# A helical minibinder against a plant TOG domain-containing protein

The target is a TOG domain-containing protein from Mesangiospermae, and the sequence used may be just one domain of it.

Target sequence: MTAADIFKAYGERIVDTMDPMLLQLLLKSSQDKRFVCEAAERSLTAMTTWVSPALLLPKLQPYLKNRNPRIRAKASMCFSRSVPNLGADGIQEYGLEKLIQIAASQLSDQLPESREAARALIVELQTVHDKKSTVATGENPEETTTTTASSWEQFCQSKLSPLSAQAVLRVTNAAPRGDDGLLLGS

Starting design, 69 residues: MEEFVKIFIEFLEAFEEVPEDISEEEKEELIELAESLFKDIAEIMPPEVREELEEAMEKAIEKVKSAGQ

Predicted complex (target, then binder):
């Protein structure tokens, strides 16, 4: 057995290890038992802090469609906490279109925690979009201030259904403009 | 690898805050979860790290078992 065979075997076990851990933590954090829930949530928070979002986000994504609304809410909270850890370039590589579609779908979820997580994610994605648009042109940003819809509004309308785009734009119109995502309150 | 150690240690640190009125059912569930998480990470850890994590887990479990004495 070569060193390459050993590393390959360990690589597969590392990926396998994450799947059952994530499942157990999402299940336990969604229960009514207060202390078990709190312990599981501390672990999920640590997971979103320390695990690469490139690994974690694809594994969270199926749970955003789980039958149990409590599991969907916990997954949404983890998803929204983990996305900023990609950084602006990582968000573009993961897919800004994909992420806004995911966030829009959670904006109408049953539990308020899911909707709140979706709103926080939407504000983060707008910030990344607006900075990339300004940097990408590298030219006179004043040319984009004509009477047409904003670059963000055009993006949302092109990538989302009309109802989803309206809901997303309602969120970003309520957010303080010129603020770089400073979160105040719940 | 270090990420999973941190995640597990954060989980065990919650055991410092176990409430005095915790039910026996909830104690059992916490212990089972700790053992399940340890089992998941133990096979990918070096033996020295595995031994340290197991010792930390056993100490945390003892705290849970003694809660509400």
């Amino acid at each position: 057995m070569t060193a390459a065979d050993i590393f390959k075997a360990y690589g597969e076990r590392i990926v396998d290890t994450m799947d059952p851990m994530l499942l157990q933590l999402l299940l336990k954090s969604s229960q009514d038992k207060r202390f078990v829930c709190e312990a599981a949530e501390r672990s999920l928070t640590a997971m979103t802090t320390w695990v690469s979002p490139a690994l974690l986000l694809p594994k969270l994504q199926p749970y955003l469609k789980n039958r149990n609304p409590r599991i969907r809410a916990k997954a949404s909270m983890c998803f929204s906490r983990s996305v900023p850890n990609l950084g602006a370039d990582g968000i573009q590589e993961y897919g800004l279109e994909k992420l806004i579609q995911i966030a829009a779908s959670q904006l109408s979820d049953q539990l308020p925690e899911s909707r709140e997580a979706a709103r926080a994610l939407i504000v983060e994605l707008q910030t990344v979009h607006d900075k990339k648009s300004t940097v990408a042109t590298g030219e006179n940003p004043e040319e984009t201030t004509t009477t047409t819809a904003s670059s963000w509004e055009q993006f949302c309308q092109s990538k989302l259904s009309p109802l989803s785009a309206q809901a997303v734009l309602r969120v970003t119109n309520a957010a303080p403009r010129g603020d770089d995502g400073l979160l105040l309150g719940s | 690898m270090e990420e999973f150690v941190k995640i597990f240690i954060e989980f065990l640190e919650a055991f410092e805050e176990v409430p005095e009125d915790i039910s026996e059912e909830e104690k059992e569930e916490l212990i089972e979860l700790a053992e399940s998480l340890f089992k998941d990470i133990a096979e990918i850890m070096p033996p020295e790290v595995r031994e340290e994590l197991e010792e930390a887990m056993e100490k945390a479990i003892e705290k849970v078992k003694s809660a509400g004495q």

The binder rests its first two helices on a largely helical patch of the target. Helix 1 runs from the target's Trp50 and Val51 past Met47, Ala46 and Arg42 to Ala39. The binder's connecting loop covers the target's Phe35, and helix 2 returns past the target's Lys33 and Lys28 toward Met21 and Pro20.

All structures and binding effects described here are predicted by computation, and none is measured. Each candidate is built on the running best, initially the starting design, and compared with it. Substitutions always refer to the binder.

## Along helix 1

Lys6Tyr/Ile7Trp replaces a lysine lying on the target's Trp50 and an isoleucine against its Ala46 and Met47. Computed binding goes down. Tyr6 stays on Trp50, while Trp7 additionally reaches the target's Met21 and Trp50 and hydrogen-bonds to Ser43. Farther along, the binder's Phe11 and Ala14 lose hold of the target's Ala39, so the added bulk may be lifting the helix.

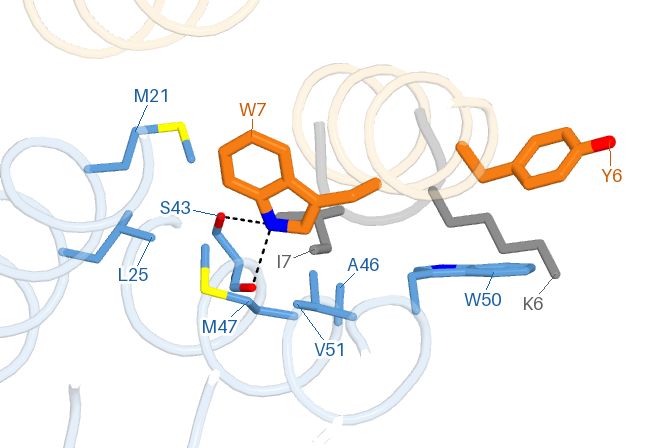
Ile7Trp and Lys6Tyr near the target's Met21, Ala46, Met47 and Trp50, with old side chains in gray, new ones in orange and target residues in blue. Each close-up shows one of several predicted models, with close polar atoms joined by dashes; the text follows the consensus of the predictions, so the two can differ.

Ile7Leu/Ala14Tyr alters the same isoleucine and an alanine that sits against the target's Ala39 and Arg42. The pair is predicted to impair binding. Leu7 trades the target's Ala46 for Met21, and Tyr14 extends to its Phe35 and hydrogen-bonds to Glu38. A poorer fit at either position could outweigh these additions.

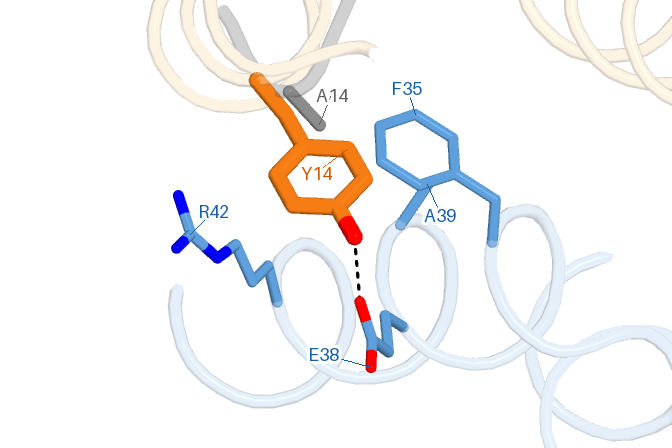
Ala14Tyr beside the target's Phe35, Glu38, Ala39 and Arg42.

## Around the target's Arg42 and Met21

Glu10Ala/Asp40Ile removes two acids: Glu10 forms a salt bridge with the target's Arg42 and touches Ala46, while Asp40 lies on the target's Pro20 and Met21. The result is a predicted gain, and this candidate becomes the running best. Ala10 only grazes the target, and Ile40 keeps the aspartate's partners. Isoleucine plausibly suits that nonpolar surface better than a charge, though the two substitutions cannot be credited separately.

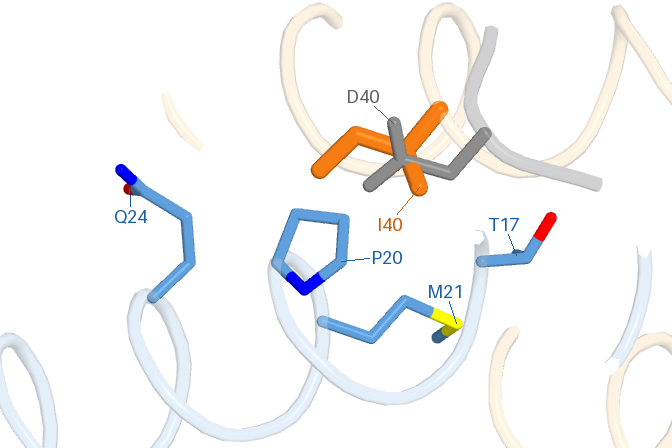
Asp40Ile with the target's Thr17, Pro20, Met21 and Gln24.

Ala14Ser/Val49Ile changes the alanine facing the target's Ala39 and Arg42, plus a helix 3 valine with no lasting target contact. Computed binding is essentially unchanged, and neither substitution is kept. Ser14 touches the same residues and Ile49 stays off the interface, suggesting that position 14 accepts another small side chain.

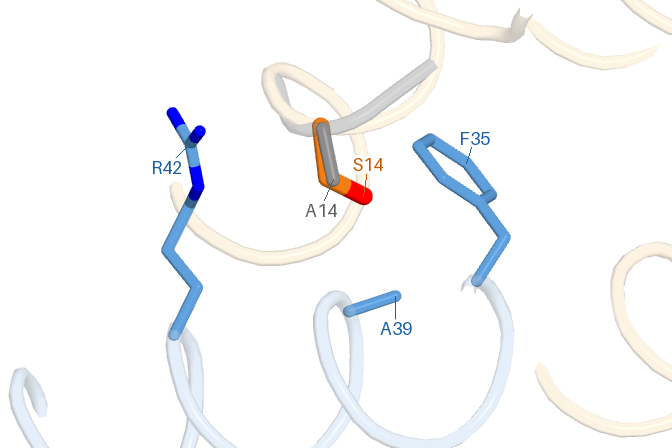
Ala14Ser next to the target's Phe35, Ala39 and Arg42.

## The target's lysines and helical face

Glu29Trp/Pro46Ile replaces a glutamate that pairs with the target's Lys28 and lies against Lys33 and Val36, along with a loop proline that makes no stable contact. A large predicted loss follows. Trp29 touches the target's Gln31, Lys33 and Val36 but cannot form a salt bridge, and Ile46 remains clear of the target. Losing an acid beside the lysines may be costly, as may losing a proline that shapes the binder's loop.

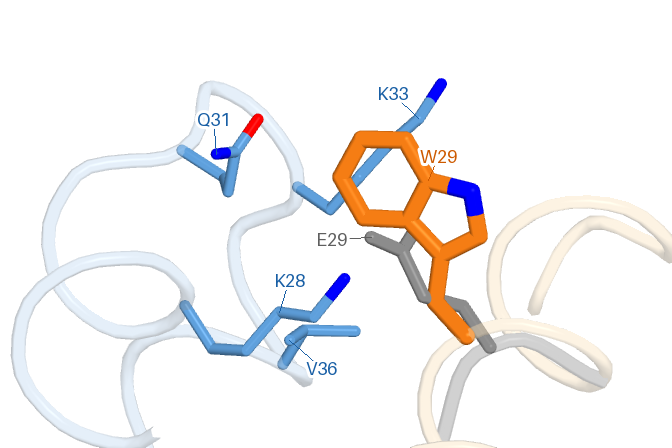
Glu29Trp among the target's Lys28, Gln31, Lys33 and Val36.

In Ile7Leu/Glu43Trp, the outgoing isoleucine contacts the target's Met21, Ser43, Ala46 and Met47, and the glutamate's backbone hydrogen-bonds to the target's Arg13. This candidate underperforms badly in silico. Leu7 gives up side-chain packing on Ser43, and Trp43 leans on Arg13 without the hydrogen bond. Removing a negative charge near that arginine could contribute, but leucine is now common to two losing pairs.

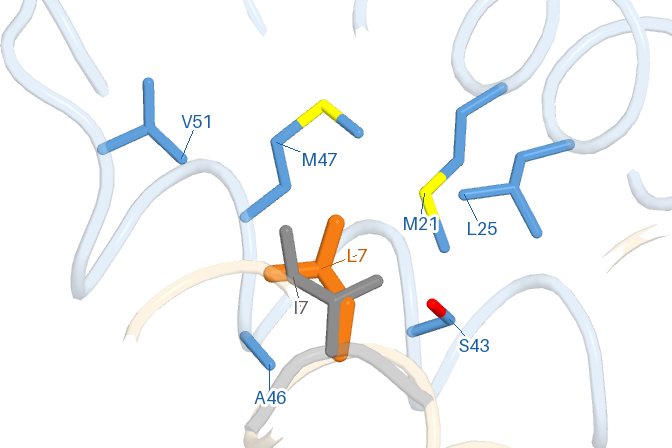
Ile7Leu surrounded by the target's Met21, Ser43, Ala46 and Met47.

Lys6Asn/Phe11His changes the lysine on the target's Trp50 and a phenylalanine that covers Ala39 and bonds to Ser43 through its backbone. Computed binding drops. Asn6 remains on Trp50, and His11 hydrogen-bonds to the target's Ser43 and the backbone of Ala39. These bonds may not repay the cost of taking a polar ring out of water.

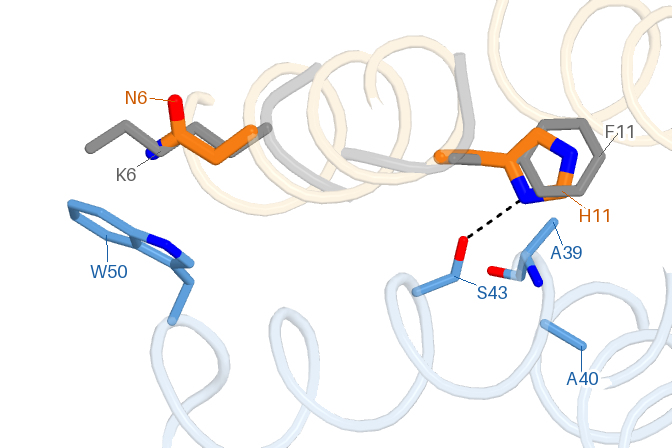
Phe11His and Lys6Asn with the target's Ala39, Ala40, Ser43 and Trp50.

Glu25Asp/Ile40Pro shortens an acid resting on the target's Lys33 and replaces the isoleucine on its Pro20 and Met21. The outcome is a predicted loss. Asp25 forms a salt bridge with Lys33, while Pro40 touches the target's Thr17 and Pro20 but leaves Met21. Proline lacks the backbone NH that a helix needs, making it the likelier cause.

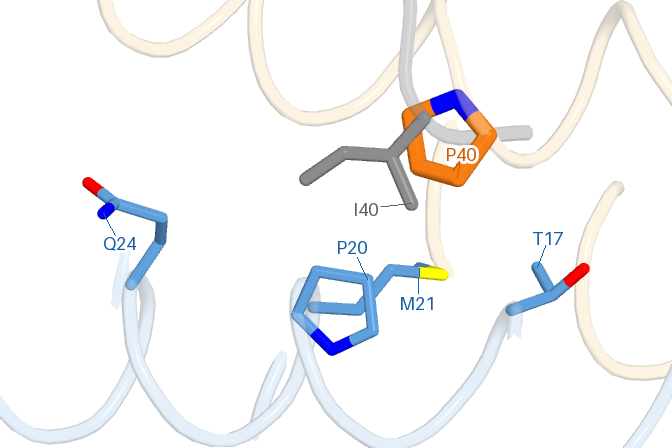
Ile40Pro facing the target's Thr17, Pro20, Met21 and Gln24.

## Beside the target's Trp50

Glu3Asn replaces a glutamate lying across the target's Trp50 and Val51. On its own, it is predicted to impair binding. Asn3 still touches Trp50 and hydrogen-bonds to its backbone, but no longer reaches Val51, and the binder's Val18 and Ile22 slip off the target's Phe35. The glutamate's length, charge or greater helix propensity may help seat helix 1.

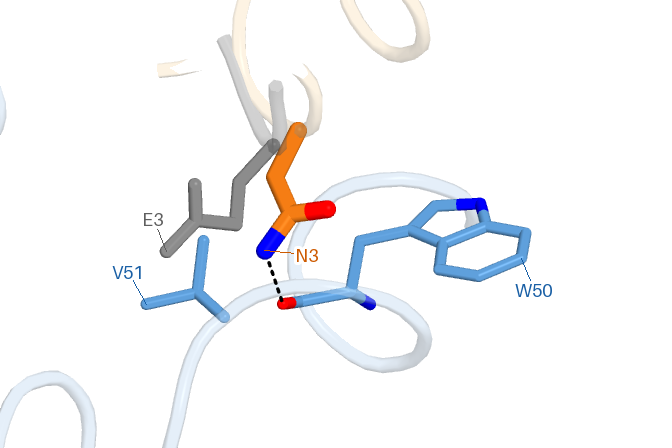
Glu3Asn beside the target's Trp50 and Val51.

Lys6Glu/Ser36Thr reverses the charge of the residue on the target's Trp50 and enlarges a serine that just brushes the target's Gln24. The pair outperforms the running best in silico and is carried forward. Glu6 stays on Trp50, Thr36 packs against Gln24, and the binder's Ile40 gains the target's Thr17. Threonine's extra methyl may fill a gap, and a glutamate near the start of a helix can stabilize it; either could be responsible.

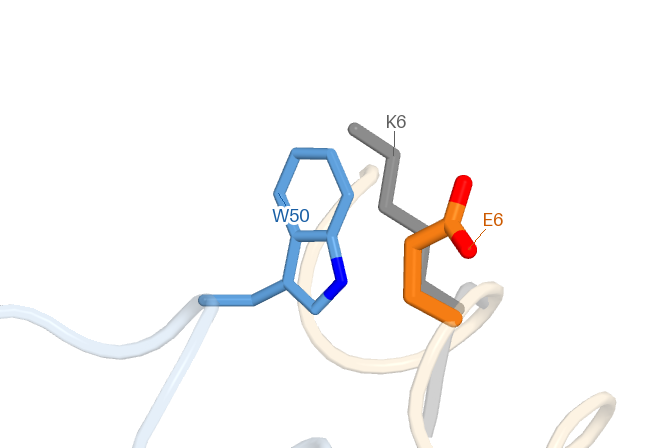
Lys6Glu against the target's Trp50.

Glu3Trp/Ile44Tyr puts aromatic rings in place of the glutamate on the target's Trp50 and Val51 and an isoleucine on its Arg13 and Thr17. Computed binding falls sharply. Tyr44 keeps the same partners, but Trp3 leaves Trp50 for the target's Ile14 and Met18. The binder's Phe4 loses the target's Thr17 and Met18, which suggests that the tryptophan crowds its neighbor.

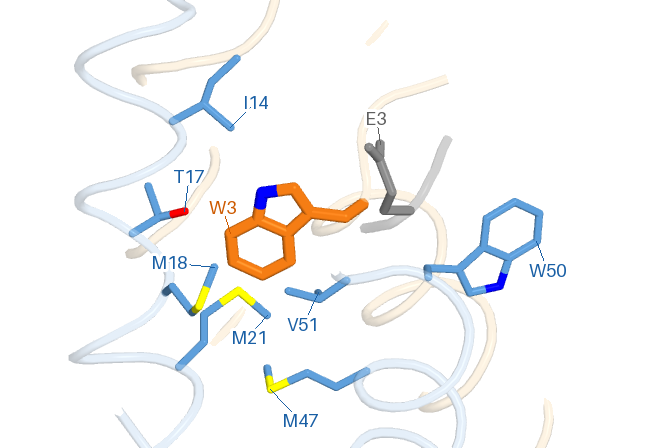
Glu3Trp with the target's Ile14, Met18, Trp50 and Val51.

Glu3Leu/Ile7Met changes that glutamate again, together with the isoleucine set among the target's Met21, Ser43, Ala46 and Met47. The predicted loss is large. Leu3 retains Trp50 and Val51, so covering them does not appear to be enough. Met7 no longer packs against Met21 or Ser43, and its flexible chain may fill this hollow less well than branched isoleucine.

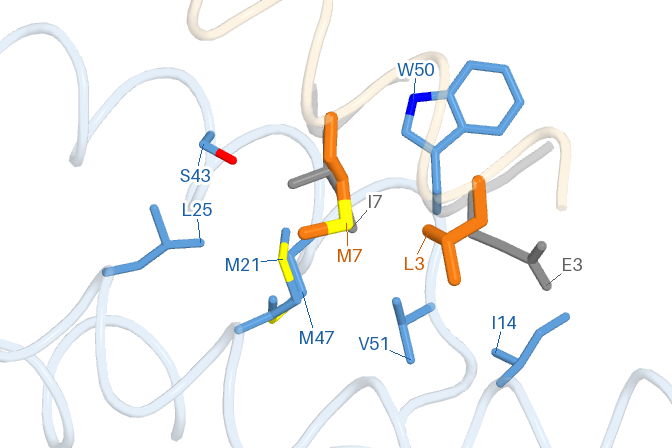
Ile7Met and Glu3Leu near the target's Met21, Ser43, Met47, Trp50 and Val51.

## From the target's Met21 to Phe35

Glu17Ile/Ile41Trp replaces a glutamate salt-bridged to the target's Arg42 and an isoleucine against its Met21. The candidate is predicted to impair binding severely, and its modelled placement is too uncertain to assign contacts. With Glu10 already gone, it removes the remaining acid paired with Arg42, while tryptophan may be too large beside Met21.

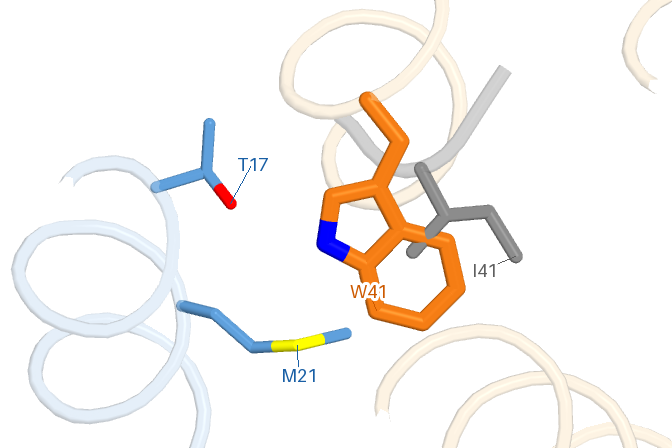
Ile41Trp near the target's Thr17 and Met21.

Pro19Trp swaps out the loop proline resting on the target's Phe35. Computed binding goes down steeply, and no reliable bound arrangement emerges. Contacts therefore offer no explanation, but the compact, rigid proline may hold the loop in a shape that cups Phe35.

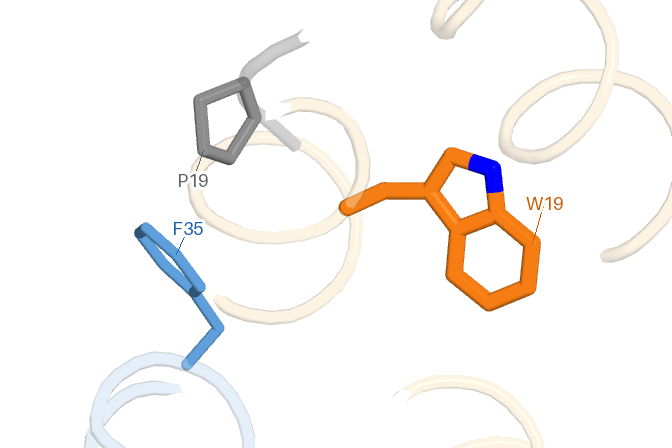
Pro19Trp beside the target's Phe35, with the variant overlaid on the earlier design's pose.

Phe11Leu trims the aromatic residue over the target's Ala39. This brings a predicted gain, and the candidate takes over as the running best. Leu11 keeps Ala39 and shows the backbone hydrogen bond to the target's Ser43 seen earlier with phenylalanine. The binder's Leu37 regains the target's Met21, although some binder contacts around the target's Phe35 are lost. A smaller, still nonpolar side chain probably lets the helices settle more comfortably.

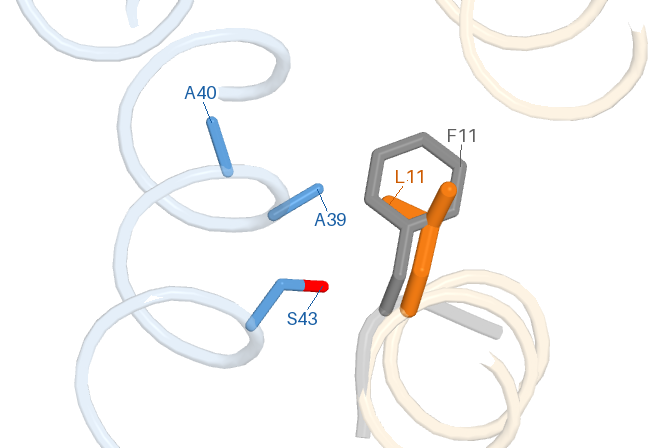
Phe11Leu with the target's Ala39, Ala40 and Ser43.

## Around the target's Lys28

Glu29Asp shortens the acid that bridges to the target's Lys28 and Lys33 and touches Val36. Computed binding holds about level, so Glu29 stays. Asp29 keeps Val36 and the Lys33 salt bridge but loses the one to Lys28. That particular pairing seems dispensable as long as an acid remains here.

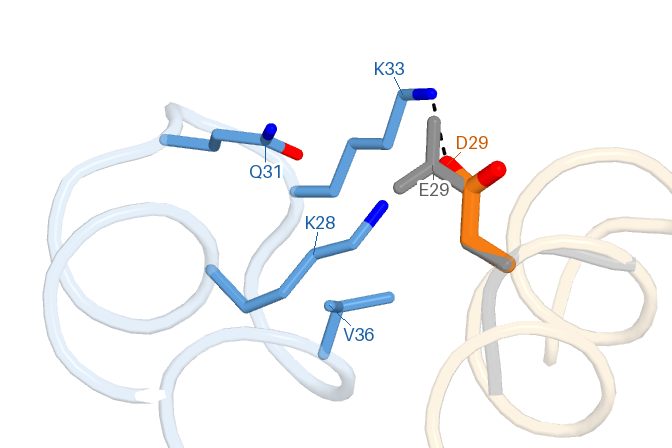
Glu29Asp near the target's Lys28, Gln31, Lys33 and Val36.

Leu33Arg replaces a leucine packed against the target's Lys28 and Ala40. It underperforms by a wide margin in silico, and the binder's position on the target becomes uncertain. A likely reason is that arginine brings a positive charge into a nonpolar contact right beside a lysine.

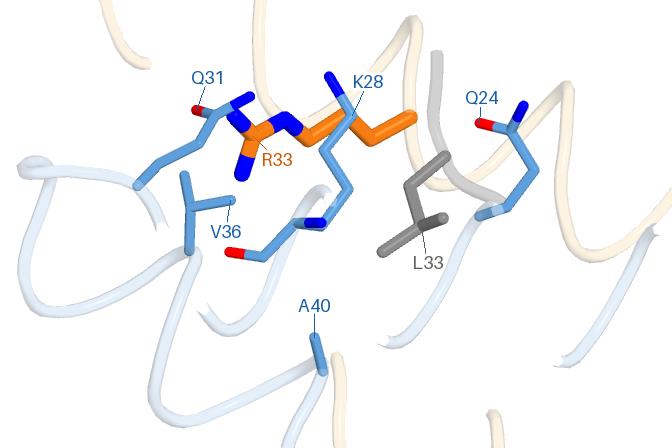
Leu33Arg near the target's Lys28, Val36 and Ala40, with the variant superimposed on the earlier design's pose.

## The target's Ile14 and Met18

Phe4Asn removes a ring that spans the target's Ile14, Thr17, Met18 and Met21. The substitution is predicted to impair binding. Asn4 hydrogen-bonds to Thr17 and still touches Met21, but leaves Ile14 and Met18. The new bond apparently cannot make up for the lost hydrophobic packing.

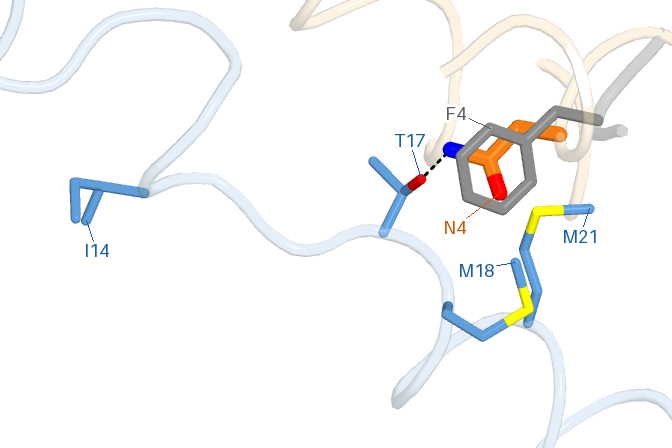
Phe4Asn facing the target's Ile14, Thr17, Met18 and Met21.

## What this target favors

The overall best design carries Lys6Glu/Glu10Ala/Phe11Leu/Ser36Thr/Asp40Ile. It shows a large predicted gain over the start, with a confidently modelled interface.

Final design: MEEFVEIFIALLEAFEEVPEDISEEEKEELIELAETLFKIIAEIMPPEVREELEEAMEKAIEKVKSAGQ

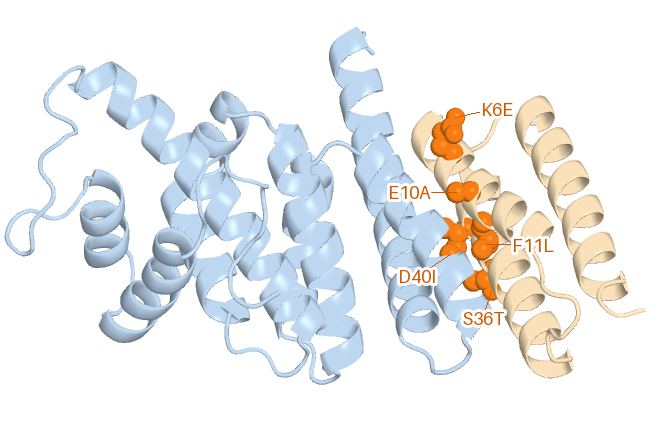
The whole final complex, with the target in pale blue, the binder in pale orange and side chains that differ from the start as orange spheres.

The predictions favor a close-fitting hydrophobic center. The binder's Phe4, Ile7, Leu37, Ile40 and Ile41 gather around the target's Met21, its Leu11 covers the target's Ala39, and its Leu33 meets the target's Lys28 and Ala40. In the binder's loop, Val18 and Pro19 lie on the target's Phe35. Single substitutions support phenylalanine at 4, leucine at 11 and 33, and proline at 19. The case for isoleucine at 7 and 40, a small residue at 14 and threonine at 36 rests on paired changes.

At the rim, the predictions favor acids: the binder's Glu17 by the target's Arg42, Glu25 and Glu29 by its lysines, and Glu3 and Glu6 along its Trp50. Not every salt bridge appears necessary, since the design improves in silico without Glu10 and tolerates aspartate at 29.

The predictions argue against polar or positively charged residues in the hydrophobic center, proline within helix 2, and added bulk. Every candidate that introduces tryptophan or tyrosine loses computed binding, and new hydrogen bonds repeatedly fail to compensate for what is likely a poorer fit.